The target is a leucine-rich repeat-containing protein from Paenibacillaceae.

Target sequence: MLGQLVNLRTLELEEVSLSNLEFLRNCPNLQRVKLKDSSIQDASALAMLESLHSLELSGCPNLGKLEELGKSASLRKITASFAQFALLKDRFDRKIDFSTITGSMTDEEDEIWYAYLKS

Starting minibinder sequence: SLNERNAAATEKMFEIIKPKLAEAKKLAGASDPEFKKVNGEYRTLKRKFVVKAVRGEDVAEIYKKVRVLLVRAEAYYAKVEAAN

Structure prediction before any mutation:
């Protein structure tokens, strides 16, 4: 039973309201995390997952300390809103795949996003 | 390559469409239903194009759709300009 949590590669959370993600210590091998319609006061534990390469955020405008994701050495792909993209785009020592933006963008936001994709 | 030609042609068509839609927006207003429809399709195709182009993926289908969009955008602009 406990070995299955250690082996978990994908986690999806939907419609949760949490103070933190410290329970992720039980799932150190996570590679993909999806958060949908959720609110988390301190999401910084995501940056501590050594194998996390893909993060998908939809309907999650209230994720606190999300800027701490820049400390992740493993993240390669992030699906996010434009606001989250703008917060994160310059916080990594490498180019992140932000090719999917959730929600709407203005014309000005499109151009910022295109510039990042083309860089 | 053919894909490189299609990508270059598509980019040029976007460069033509964008200022026509900007001027049509000024003349007809952002709330004009036809503006919203044509501009919405422009933005959808442009977003898909940029993603595929940076990945080096085949853009032939987008190229074909943008050719149609160019004709539609030019017709819409001519209609709005004449009504000015």
């Amino acid at each position: 039973m406990l070995g299955q949590l250690v082996n978990l590669r994908t986690l999806e959370l939907e419609e949760v309201s949490l103070s933190n993600l410290e329970f992720l210590r039980n799932c150190p091998n996570l590679q993909r995390v999806k958060l949908k319609d959720s609110s988390i006061q301190d999401a910084s534990a995501l940056a501590m997952l050594e194998s996390l390469h893909s993060l998908e955020l939809s309907g999650c405008p209230n994720l606190g300390k999300l800027e701490e994701l820049g400390k992740s050495a493993s993240l390669r792909k992030i699906t996010a809103s434009f606001a989250q993209f703008a917060l994160l785009k310059d916080r990594f020592d490498r180019k992140i795949d932000f090719s999917t933006i959730t929600g709407s963008m203005t014309d000005e936001e499109d151009e910022i996003w295109y510039a990042y994709l083309k860089s | 390559s053919l894909n490189e030609r299609n990508a270059a042609a598509t980019e040029k068509m976007f460069e033509i469409i964008k200022p026509k839609l900007a001027e049509a927006k000024k003349l007809a207003g952002a709330s004009d239903p036809e503006f919203k429809k044509v501009n919405g399709e422009y933005r959808t195709l442009k977003r898909k194009f940029v993603v595929k182009a940076v990945r080096g993926e085949d853009v032939a289908e987008i190229y074909k759709k943008v050719r149609v969009l160019l004709v539609r955008a030019e017709a819409y602009y001519a209609k709005v300009e004449a009504a000015n």

All structures and outcomes here were computed, so they are predictions about binding and not measurements.

The first design, Lys46Ile in the binder's second helix, was predicted to diminish binding greatly. Lys46 had rested against the target's Tyr114, and with isoleucine no reliable complex emerged. Lysine's long, flexible chain may suit that ring better than a short, branched one. The starting sequence remained the working design.

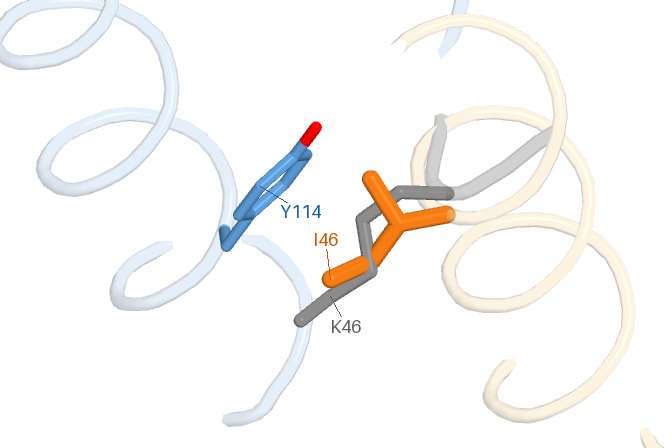
Lys46Ile beside the target's Tyr114, with the old side chain gray, the new one orange and target residues blue. These views use one predicted model apiece and draw its polar contacts as dashes; the text goes by what most predictions agree on, which may be fewer bonds.

Arg55Phe left predicted binding about the same. Arg55, in the second helix, had hydrogen-bonded to Ser99 in a target loop, and phenylalanine leaned on that serine instead. The hydrogen bond therefore seemed replaceable, but the substitution was not kept.

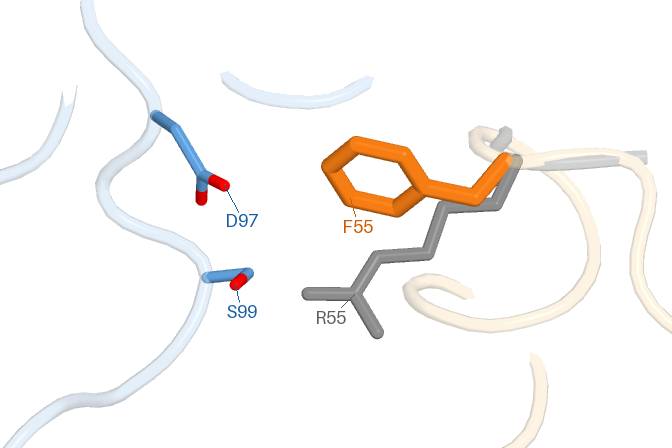
Arg55Phe with the target's Asp97 and Ser99.

Val50Ile with Arg55Asn underperformed in silico. Ile50 kept valine's contacts with the target's Tyr114, Leu117 and Lys118, while the shorter Asn55 only grazed Ser99. The binder also lost Val51's packing against Ser99 and the salt bridge from Glu11, in its first helix, to the target's Lys118. Either substitution could have been responsible, and both were dropped.

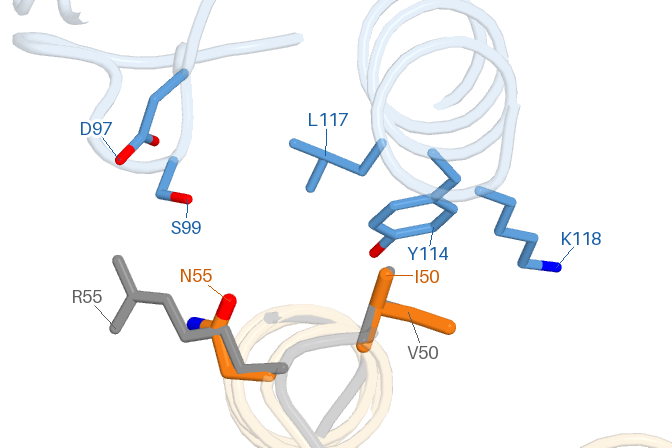
Val50Ile and Arg55Asn with the target's Asp97, Ser99, Tyr114, Leu117 and Lys118.

Arg47Trp was expected to reduce affinity sharply. Midway along the second helix, Arg47 had formed a salt bridge with the target's Asp110 while lying against Trp113 and Tyr114. The variant had no dependable binding pose, plausibly because tryptophan offers packing surface but no positive charge.

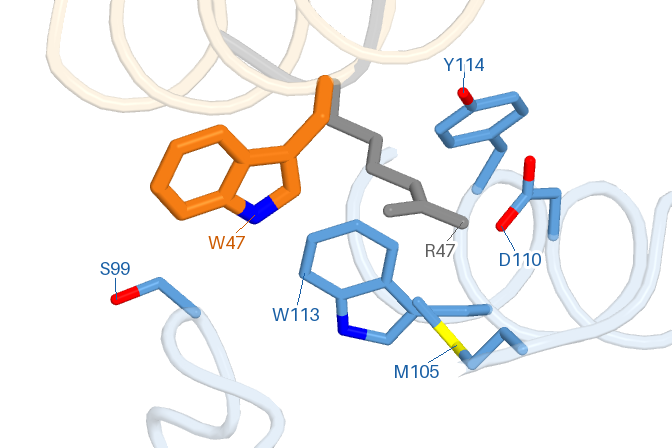
Arg47Trp, laid onto the earlier design's pose, with the target's Ser99, Met105, Asp110, Trp113 and Tyr114.

Combining Lys46Val and Val54Trp was predicted to diminish binding severely. Lys46 had contacted the target's Tyr114, and Val54 its Leu117 and Lys118, but the variant could not be placed with confidence. Shortening one side chain or enlarging the other might each have spoiled the fit.

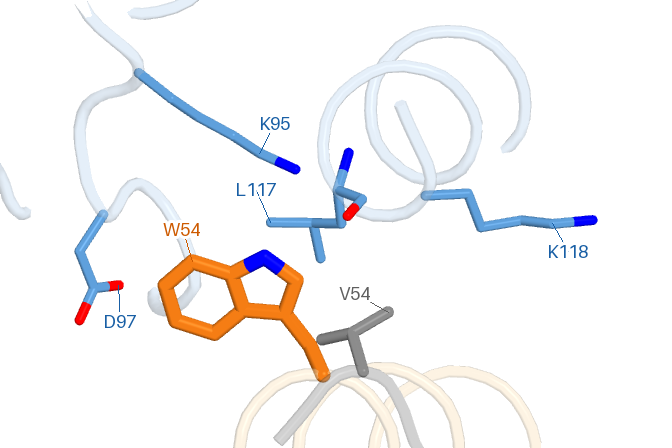
Val54Trp with the target's Lys95, Asp97, Leu117 and Lys118.

Lys46Tyr underperformed by a wide margin in silico. No trustworthy pose remained to show whether tyrosine could take over lysine's contact with the target's Tyr114. Together with the isoleucine result, this suggested that the site needed lysine's flexibility or charge, beyond simple packing surface.

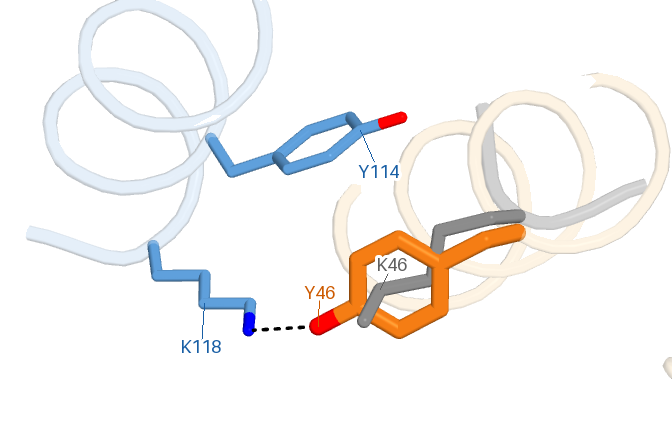
Lys46Tyr with the target's Tyr114 and Lys118.

For Arg47Gln with Arg55Lys, the expected affinity fell steeply. The binding mode became uncertain, leaving no clear replacement for Arg47's contacts or Arg55's hydrogen bond to the target's Ser99. Neutral glutamine cannot form a salt bridge with the target's Asp110, although this pair alone could not assign the blame.

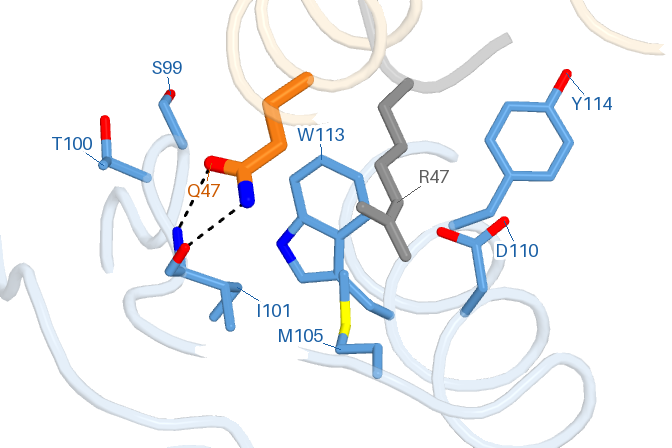
Arg47Gln with the target's Ser99, Thr100, Ile101, Met105, Asp110, Trp113 and Tyr114.

On its own, Arg55Lys was predicted to boost binding. Lysine preserved the hydrogen bond to the target's Ser99, and the binder's Arg47 gained a backbone hydrogen bond with Tyr114, perhaps through a small shift in seating. This became the working design, and it pointed to Arg47Gln as the cause of the preceding loss.

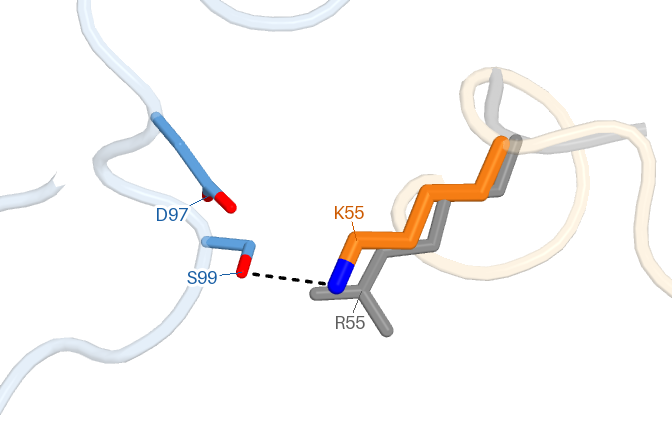
Arg55Lys with the target's Asp97 and Ser99.

Glu11Asn and Val54Asn together underperformed badly in silico. Asn11 made no lasting contact in place of glutamate's salt bridge to the target's Lys118. Asn54 traded packing against Leu117 and Lys118 for a hydrogen bond to Leu117's backbone, and the binder's Arg47 lost its backbone bond with Tyr114. Lost charge pairing or lost hydrophobic contact could explain the result, and neither substitution was retained.

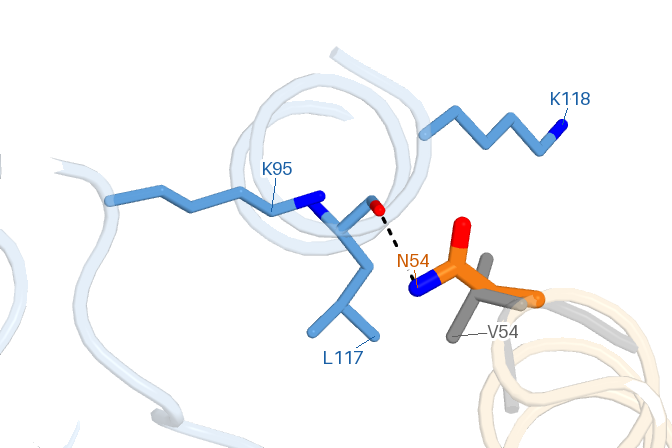
Val54Asn with the target's Lys95, Leu117 and Lys118.

Asn39His with Lys48Ala, both in the second helix, was expected to enhance affinity. Asn39 had made no persistent contact, whereas histidine hydrogen-bonded to the target's Asp107. Position 48 had no stable contact before or after. The new bond was a plausible explanation, but alanine, which favors helices, might also have contributed. Both entered the working design.

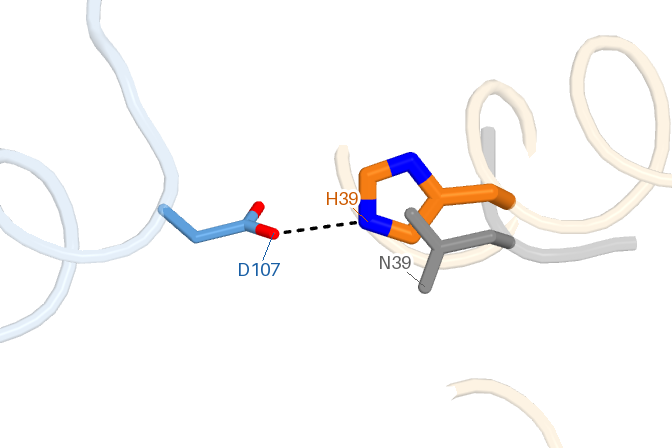
Asn39His with the target's Asp107.

His39Gln was predicted to diminish binding. Glutamine only brushed the target's Asp107, and the binder's Arg47 again lost its backbone bond with Tyr114. Because Ala48 was unchanged, this supported a role for histidine itself, whose rigid ring may present a hydrogen-bond donor better than either amide did. His39 stayed.

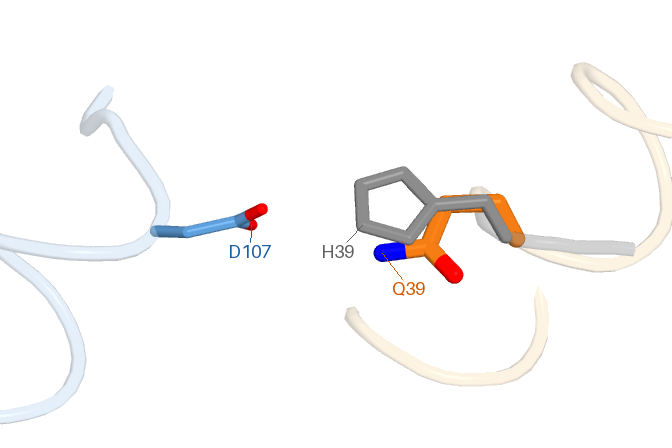
His39Gln with the target's Asp107.

With Arg47Met, a large drop in affinity was expected. Arginine had engaged the target's Asp110, Trp113 and Tyr114, and methionine yielded no credible pose. A long, flexible chain was apparently insufficient without arginine's charged, hydrogen-bonding tip.

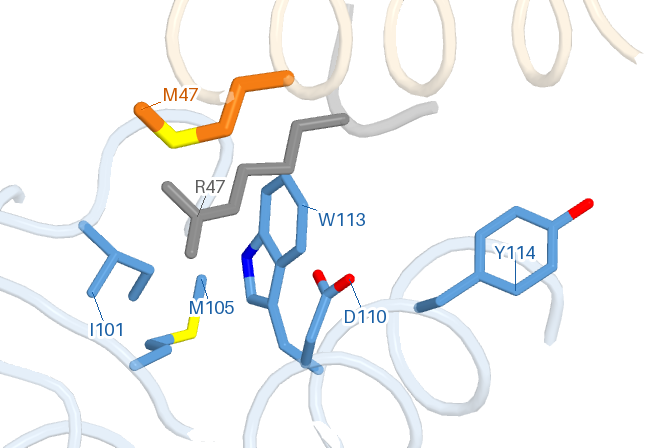
Arg47Met with the target's Ile101, Met105, Asp110, Trp113 and Tyr114.

The design carrying Arg43Phe and Lys55Leu greatly underperformed in silico. Arg43, in the second helix, had formed salt bridges with the target's Asp107 and Asp110 and hydrogen bonds to the backbone of Met105 and Thr106, while Lys55 had bonded to Ser99. Neither new side chain could supply such bonds, and no convincing complex formed. Position 55 had earlier tolerated phenylalanine, making the change at 43 the likelier, though unproven, cause.

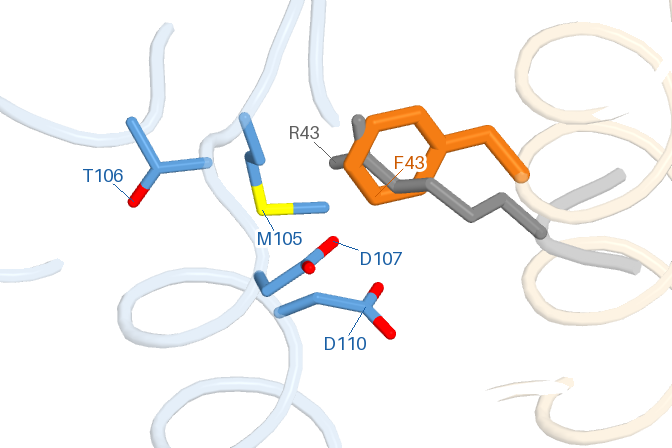
Arg43Phe with the target's Met105, Thr106, Asp107 and Asp110.

Glu11Leu paired with Arg47Gln was predicted to diminish binding drastically. The substitutions removed the charges that had paired with the target's Lys118 and Asp110, respectively, and the pose was unresolved. Every replacement of Arg47 had fared similarly, so little could be learned about Leu11.

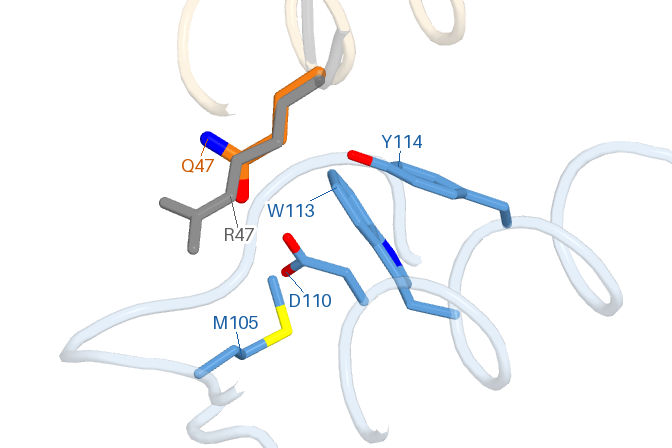
Arg47Gln, laid onto the earlier design's pose, with the target's Met105, Asp110, Trp113 and Tyr114.

Arg43Lys outperformed the working design in silico and was carried forward. Lysine kept the salt bridges to the target's Asp107 and Asp110 and the hydrogen bond to Met105's backbone, giving up the bond to Thr106. The binder's Arg47 now also nestled against Met105. Lysine's smaller tip may have made room for that neighbor while preserving the charge.

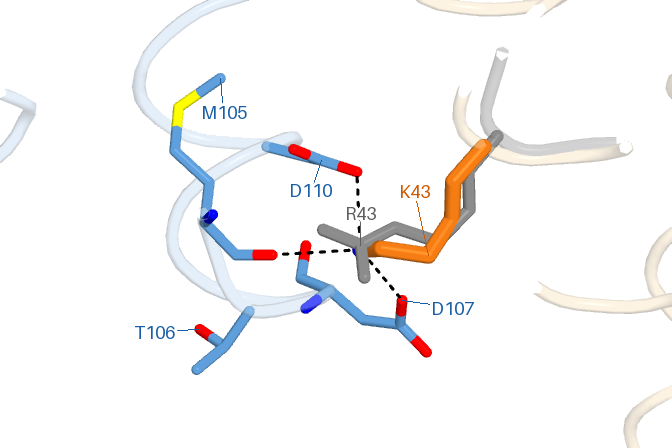
Arg43Lys with the target's Met105, Thr106, Asp107 and Asp110.

Val50Asn was expected to reduce affinity markedly and was discarded. Valine had sat against the target's Tyr114, Leu117 and Lys118, and asparagine left no well-defined binding mode. A polar amide probably suited this largely nonpolar patch poorly, since burying it sheds water without assuring new hydrogen bonds.

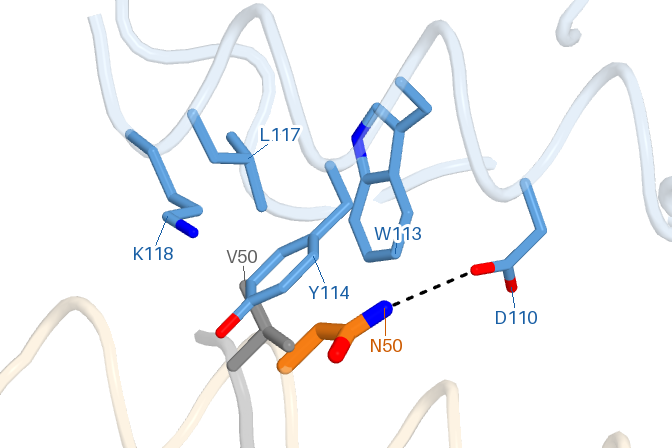
Val50Asn with the target's Asp110, Trp113, Tyr114, Leu117 and Lys118.

The best design overall carried Asn39His, Arg43Lys, Lys48Ala and Arg55Lys. It far outperformed the starting design in silico, with a confidently modelled interface.

Final minibinder sequence: SLNERNAAATEKMFEIIKPKLAEAKKLAGASDPEFKKVHGEYKTLKRAFVVKAVKGEDVAEIYKKVRVLLVRAEAYYAKVEAAN

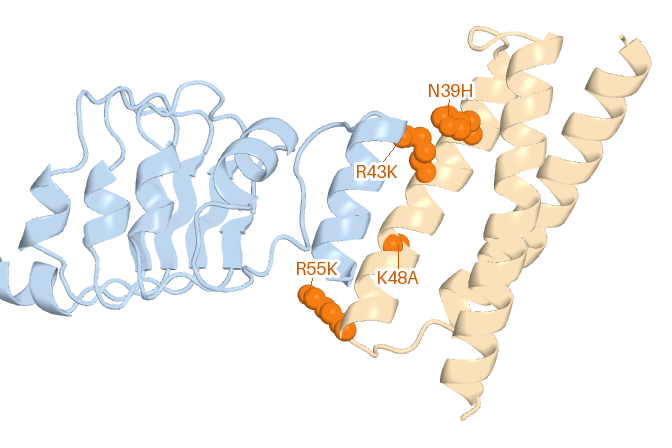
The whole final complex, with the target pale blue, the binder pale orange and side chains that differ from the start as orange spheres.

For this target, the predictions favor a binder helix that combines positive charge with compact hydrophobic side chains. Facing the target's acidic Asp107 and Asp110, they favor histidine at binder position 39, lysine at 43 and arginine at 47. In the final model, Arg47 also packed against the target's Met105, Trp113 and Tyr114 and hydrogen-bonded to Met105's backbone. Lysine was preferred at binder position 46, against Tyr114, and at the more tolerant position 55, where it ultimately reached both Ser99 and Asp97.

The binder's valines at 50, 51 and 54 covered the target's Trp113, Tyr114, Leu117 and Lys118, and its Lys18 paired with Glu111, although positions 18 and 51 were never varied. The binder's Glu11 salt bridge was absent from the final interface and so appeared dispensable. The predictions argue against neutral replacements for Arg47, branched or aromatic residues at 46 and a polar amide at 50. With less certainty, since these came only in pairs, they also disfavor removing the charge at 43 or putting a bulky or polar residue at 54.